# Side-chain swaps in a minibinder against probable pectate lyase F

The target was probable pectate lyase F from *Ditylenchus destructor*, or possibly one domain of it.

Target sequence: MKMERREDAATFKGDANATYLVTGGGAKNASDKVFQHNGGGTLTIKDFQVIIFGKLYRSCGNCKENSKNLPRKVIIDTIKATGPALEIAGVNYNYGDSATLKNIQISDDVEEICAYYEGNNNGAEPPVKAQFGPTQDGDGTYCIYKKSDIESS

Starting binder sequence: DSSSRTAKITLKQGNVTVSMEGNSTISFEGLTIEMDTKSAEPGKVKKKYSSKSEELKKKMAEALKEKGIEVNEDGTFIVDVDKNKDLVVTVKEQ

Backbone model:
């Protein structure tokens, strides 16, 4: 895999109506985030493998352009995630973000499936407000998944 | 159906496929692609790629040339939306 950097593997910055699809392949040894969503719009990640990572997806928690006019949606459909890892998806509840996850296969050392944060637009570190693990349902609003969507291997 | 219809670009690099649609910038595997759907003539979309790697820039230009698309020295090019609803570009890895 070519995404072994200590930086973000890919970034997405667009209007609220932009759409993106990432499919196939994978990434490993991503020290922070594999996919960073800095603008608005909808990213779909499908048929992807990730190994040893901080976060697979993170909407920017402190970008200057953060606003309620640039909500971020991620759809994570059919992935294999092998830890150690902190979380698959992180979103900002106060900007209209959400993550929808289905068909998620994980190793035992993937700590959280999804978390939501209180974001800002000033570079400050965003506090986490909630986290949801492999044996929990998501909250259904910001972290949209059921424990039945998660399979441990 | 709309004069504001946007083109789609699909990049294939190794086993990974990345598509984008709409006014946006992506950065992926050392390539940055910008798509501006608001400033071109009706039915056309202005796009730009850039990279820190001169080799990737050459490979991208070659892949676009194979599709019949000429790229300006600054990395910009124009795509006719009706002819290229999904511009698929394969950038071979070394």
């Amino acid at each position: 895999m070519k995404m072994e950097r200590r930086e973000d593997a890919a970034t997405f910055k667009g209007d609220a109506n932009a759409t993106y699809l990432v499919t196939g392949g994978g990434a490993k040894n991503a020290s922070d985030k594999v996919f960073q969503h800095n603008g608005g719009g909808t990213l779909t990640i499908k048929d992807f493998q990730v190994i040893i990572f901080g976060k697979l997806y993170r909407s920017c928690g402190n970008c200057k352009e953060n606003s309620k006019n640039l909500p971020r949606k991620v759809i994570i459909d059919t992935i294999k995630a092998t830890g150690p890892a902190l979380e698959i998806a992180g979103v900002n509840y106060n900007y209209g973000d959400s993550a929808t996850l289905k068909n998620i296969q994980i190793s035992d050392d993937v700590e959280e499936i999804c978390a939501y944060y209180e974001g800002n637009n000033n570079g400050a570190e965003p506090p986490v407000k909630a986290q949801f693990g492999p044996t929990q349902d998501g909250d259904g609003t910001y972290c949209i998944y059921k424990k039945s969507d998660i399979e441990s291997s | 159906d709309s004069s504001s219809r946007t083109a789609k670009i699909t990049l294939k690099q190794g086993n990974v496929t990345v598509s984008m649609e709409g006014n946006s910038t992506i950065s992926f595997e050392g390539l940055t692609i910008e798509m501006d759907t608001k400033s071109a003539e009706p039915g056309k979309v202005k796009k730009k790629y850039s990279s820190k790697s001169e080799e990737l820039k050459k490979k991208m230009a070659e892949a676009l040339k194979e599709k019949g698309i000429e790229v300006n020295e600054d990395g910009t090019f124009i795509v006719d939306v009706d002819k290229n609803k999904d511009l698929v570009v394969t950038v071979k890895e070394q």

None of these binders was made or assayed, so every structure and binding effect here is a prediction.

## I26A

The starting design served as the first template. Its I26, in the third strand, rested against the target's aromatic residues F12 and Y20, and the swap shortened it to alanine. The predicted affinity improved, and this mutant became the template.

A26 still touched F12 but no longer Y20. The binder's E29 gained a salt bridge to target R6, although it also came near the like charge of target E4. Meanwhile, binder N15 and V16 lost contact with target G25, and binder N23 lost a hydrogen bond to target D15. The smaller side chain may have let the strand settle more comfortably against the aromatic rings.

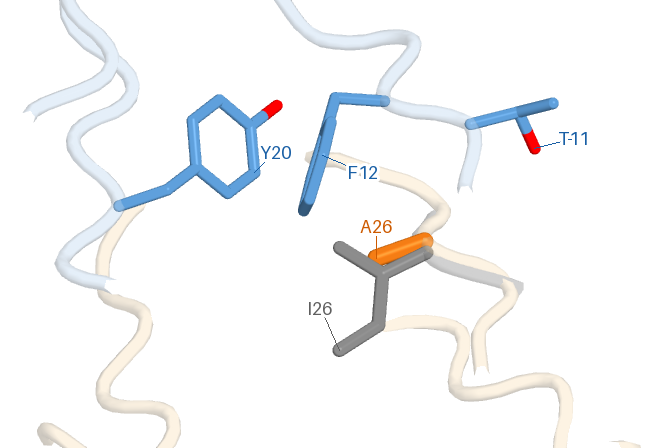
The I26A swap beside target T11, F12 and Y20, with the old side chain in gray, the new one in orange and target residues in blue. These views use one predicted model apiece and draw its polar contacts as dashes; the discussion ignores those that don't recur across predictions.

## S24R

In the same strand, binder S24 lay against target Y20 and formed a hydrogen bond with it. Arginine took its place. The mutant was predicted to bind far more weakly than the template.

No reliable binding pose emerged. Serine offers a hydroxyl in very little space, and the long, charged arginine probably could not fit beside the tyrosine ring.

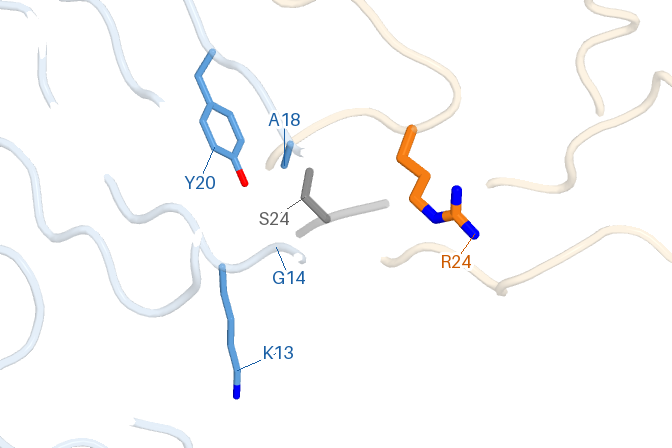
The S24R mutant laid onto the template's pose, with target K13, G14, A18 and Y20.

## T17L

Binder T17, in the second strand, paired with target T23 through a backbone hydrogen bond and also packed against it. It was swapped for leucine. In the model, this mutant bound the target much worse.

L17 retained both interactions, and the only contact lost was the presumably unfavorable approach of binder E29 to target E4. The contacts therefore did not explain the decline. Threonine's small size or its hydroxyl may have mattered.

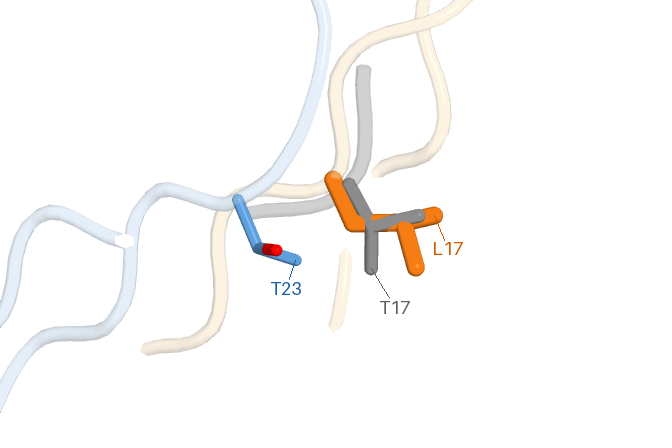
The T17L swap beside target T23.

## T17I

The next swap replaced the same threonine, the partner of target T23, with isoleucine. If tested, this mutant would be expected to fall far behind the template.

It could not be placed on the target with confidence. Isoleucine shares threonine's branching at the beta carbon, which suits strands, so branching alone was evidently insufficient. Both replacements were larger and lacked the hydroxyl, suggesting a preference for a compact, polar residue.

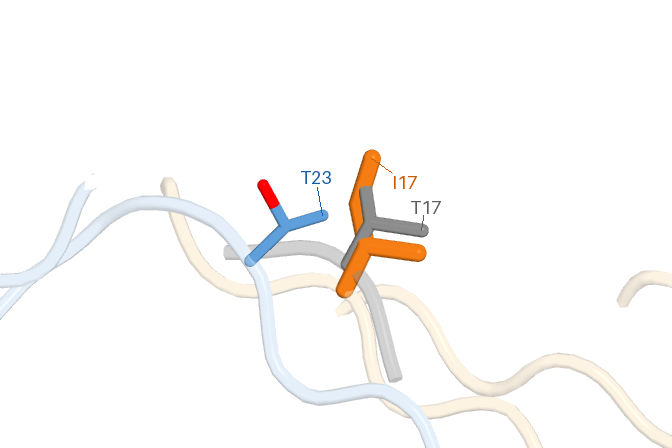
The T17I swap beside target T23.

## E21Y

Further along the second strand, binder E21 made a backbone hydrogen bond with target T19. Tyrosine replaced it, exchanging a flexible acid for an aromatic ring. The computed affinity declined sharply.

Y21 kept the hydrogen bond and added packing against T19, while binder E29 moved away from target E4. Neither change accounted for the result, which showed that an extra contact need not improve a design.

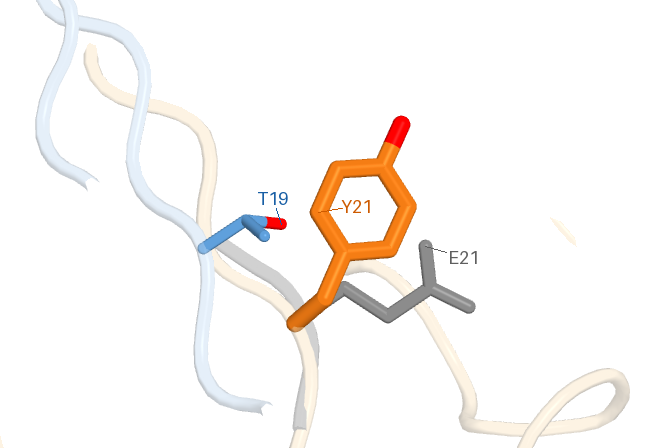
The E21Y swap beside target T19.

## E21D

Swapping E21 for aspartate preserved the negative charge opposite target T19 but shortened the side chain by one carbon. The modelled association was much weaker than the template's.

The backbone bond to T19 survived, and binder E29 again left target E4, so the contacts offered no explanation. Charge alone did not suffice. Because neither tyrosine nor aspartate could stand in for glutamate, its length and charge may have been needed together.

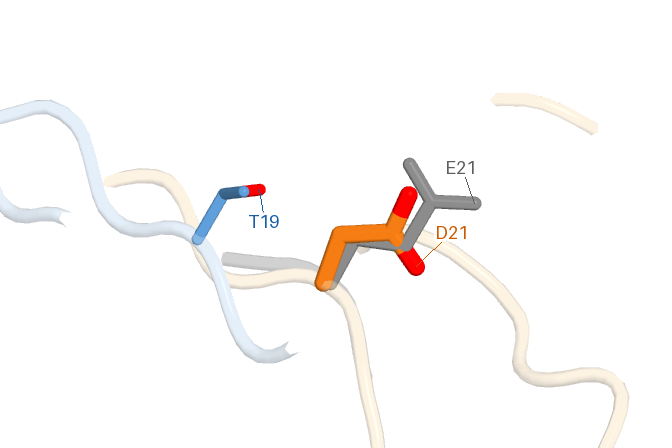
The E21D swap beside target T19.

## S19N

Binder S19 sat in the middle of the second strand, its backbone hydrogen-bonded to target L21. It was changed to asparagine, another polar residue. This mutant was predicted to bind far worse.

The model found no dependable arrangement for the complex. Asparagine is bulkier than serine and generally less suited to strands, and either property could have disturbed the backbone pairing.

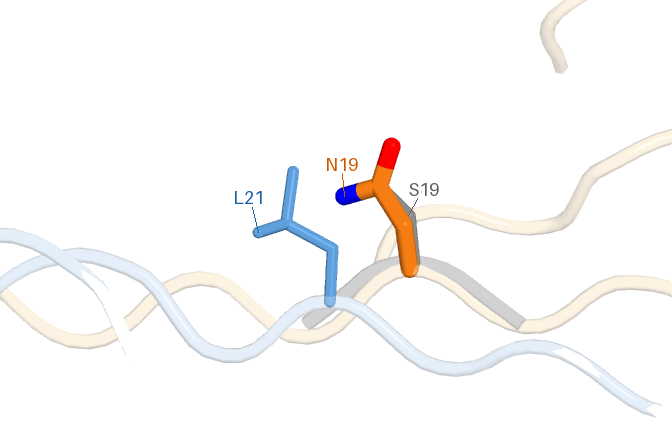
The S19N swap beside target L21.

## A26H

The template's A26, which touched target F12, was swapped for histidine. In a binding test, the mutant would be expected to trail the template by a wide margin.

Its position on the target was uncertain. Although histidine can stack with aromatic residues, its ring probably needed more room than this site allowed. That reading agreed with the earlier predicted gain from trimming isoleucine to alanine.

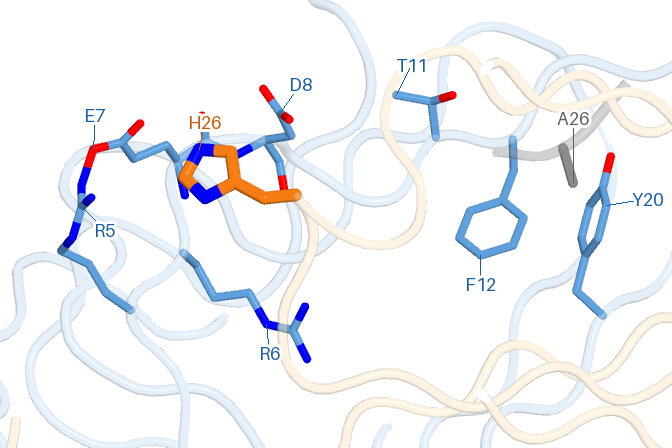
The A26H mutant laid onto the template's pose, with target residues including T11, F12 and Y20.

## V18L

Binder V18, in the second strand, packed against target V22. The swap to leucine kept it hydrophobic and extended its reach. The predicted affinity rose, and the mutant, carrying both I26A and V18L, became the template.

L18 only grazed target F12, Y20, L21 and V22. Elsewhere, binder V16 regained its packing on target G25, while binder N23 packed against target D15 and binder K38 formed a salt bridge with it. Binder T17 stopped packing on target T23, and binder E29 moved clear of target E4. Since leucine's own contacts were so light, the benefit probably came from a small adjustment in how the whole binder sat.

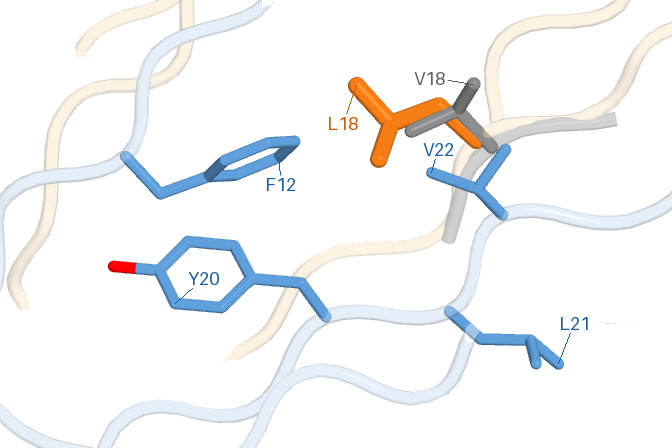
The V18L swap beside target F12, Y20, L21 and V22.

## S2D

Binder S2 lay in the loop at the amino terminus and had no lasting contact with the target. Aspartate introduced a negative charge there. The mutant was predicted to bind about as strongly as the template, which was retained.

D2 likewise found no stable partner. The new charge probably remained in solvent, where it had little influence on the interface.

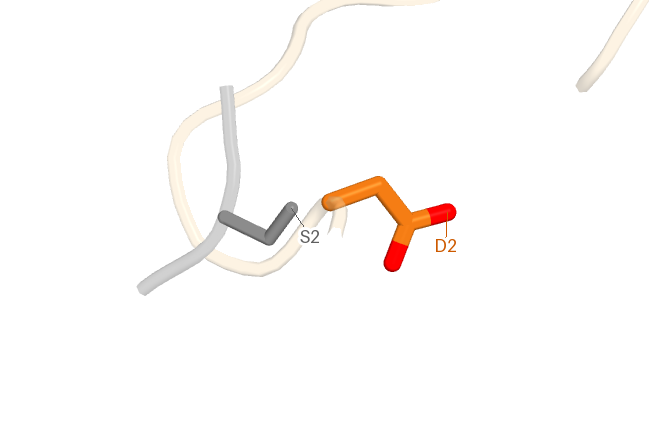
The S2D swap, with no target residue close enough to be drawn.

## S24W

In the current template, binder S24 still rested against target Y20. It was swapped for tryptophan, the largest aromatic residue. By prediction, the mutant bound the target much less well.

No convincing pose was obtained. Arginine and tryptophan differ greatly in chemistry but had the same effect here, which pointed to their shared bulk as the likely cause.

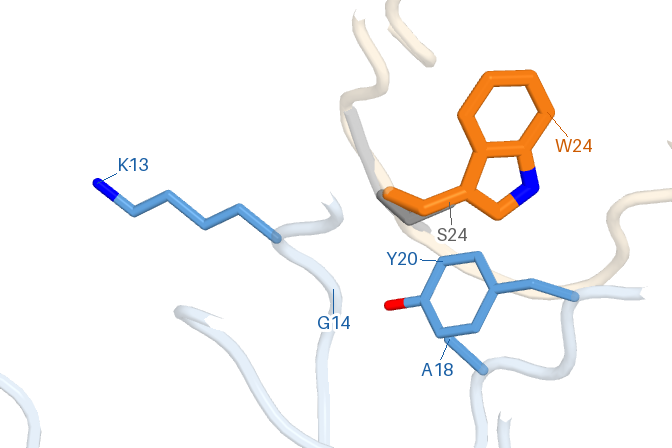
The S24W swap beside target K13, G14, A18 and Y20.

## N23S

Binder N23, in the loop between the second and third strands, made a backbone hydrogen bond with target D15 and packed against it. Serine replaced it. If assayed, this mutant should come out well behind the template, according to the model.

S23 kept the backbone bond but lost the packing, and binder V16 lost contact with target G24 and G25. Asparagine may have both covered D15 and shaped the turn, helping to hold the far end of the second strand in place.

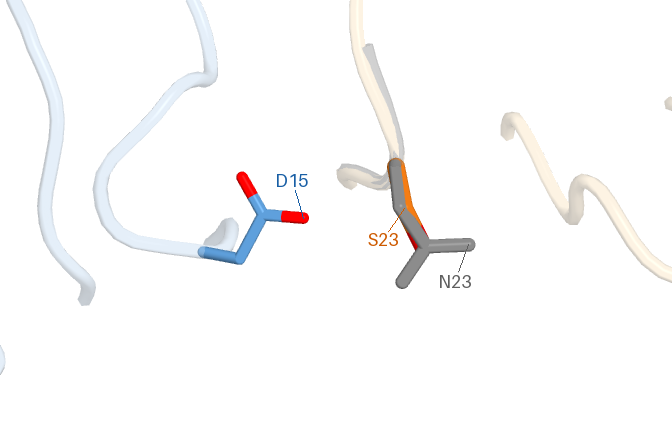
The N23S swap beside target D15.

## S3E

Binder S3, another residue of the amino-terminal loop, made no persistent contact with the target. It was changed to glutamate. The computed affinity held roughly steady, and the swap was not carried forward.

E3 did not engage the target consistently either. As with S2D, this end of the chain appeared to tolerate an acid without benefiting from it.

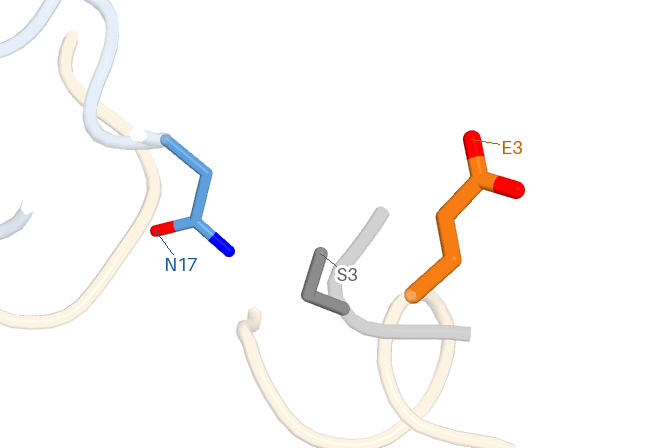
The S3E swap with target N17.

## A26K

By this stage, binder A26 touched both F12 and Y20 of the target. The swap introduced lysine, which is long and positively charged. The modelled interaction was far weaker than the template's.

The binder adopted a different pose, in which K26 had no regular contact with the target. A charged group is costly to bury against aromatic rings, but size offered the broader explanation: isoleucine, histidine and lysine all fared worse than alanine.

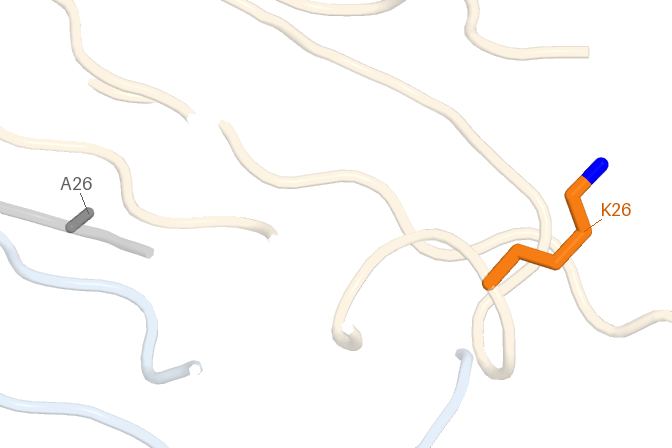
The A26K swap with the template binder laid onto the mutant's pose and no target residue close enough to be drawn.

## K47F

Binder K47, in the fifth strand, had no sustained contact with the target. It was swapped for phenylalanine. This mutant was predicted to bind better, and it became the template.

F47 also stayed out of the interface, but binder F28 gained packing against target F35. The effect was probably indirect. Phenylalanine favors strands and might have steadied the fold or repositioned F28, although the contacts did not establish how.

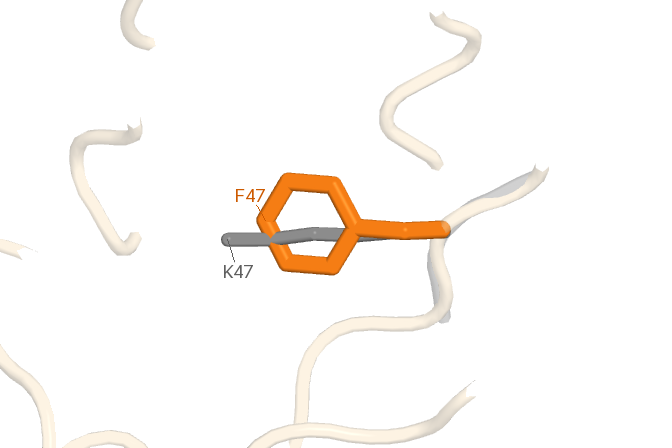
The K47F swap, with no target residue close enough to be drawn.

## The resulting design

The best design overall combined I26A, V18L and K47F. Its predicted binding was far better than that of the starting design, and its interface was modelled with confidence.

Final binder sequence: DSSSRTAKITLKQGNVTLSMEGNSTASFEGLTIEMDTKSAEPGKVKFKYSSKSEELKKKMAEALKEKGIEVNEDGTFIVDVDKNKDLVVTVKEQ

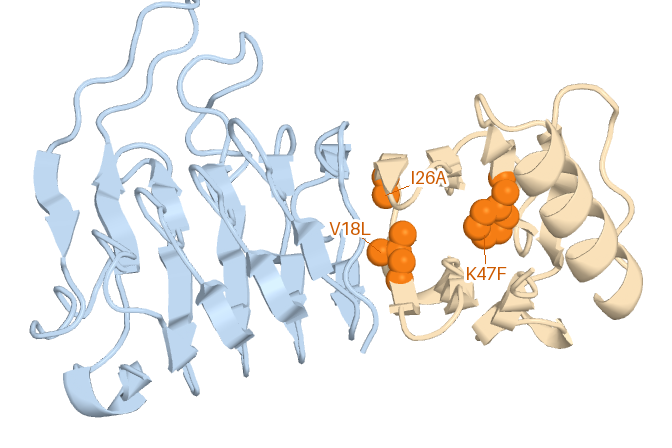
The final complex, with the target in pale blue, the binder in pale orange and the side chains that differ from the start as orange spheres.

## What this target wants from a binder

The predictions favored a binder that paired its strands with the target's. Binder T17, S19 and E21 made backbone hydrogen bonds to target T23, L21 and T19, while binder N23, T25 and S27 did so to target D15, K13 and T11. Side chains mattered even at these positions: threonine was preferred at 17, serine at 19, glutamate at 21 and asparagine at 23.

Against the target's aromatic residues, the predictions favored small side chains, with binder S24 beside Y20 and binder A26 against F12 and Y20. Larger hydrophobic residues fitted nearby, where binder M20 met target Y20 and binder F28 met target A10, V22 and F35. Binder V16 covered target G25, and salt bridges joined binder E29 to target R6 and binder K38 to target D15. These larger residues, V16 and the salt bridges were never tested by swaps. Leucine at binder position 18 and phenylalanine at 47 seemed to help indirectly.

The changes to avoid, by these predictions, were bulk at binder positions 24 and 26, larger hydrophobic residues at 17, and even the seemingly conservative swaps S19N, E21D and N23S. Acids added near the amino terminus made no appreciable difference.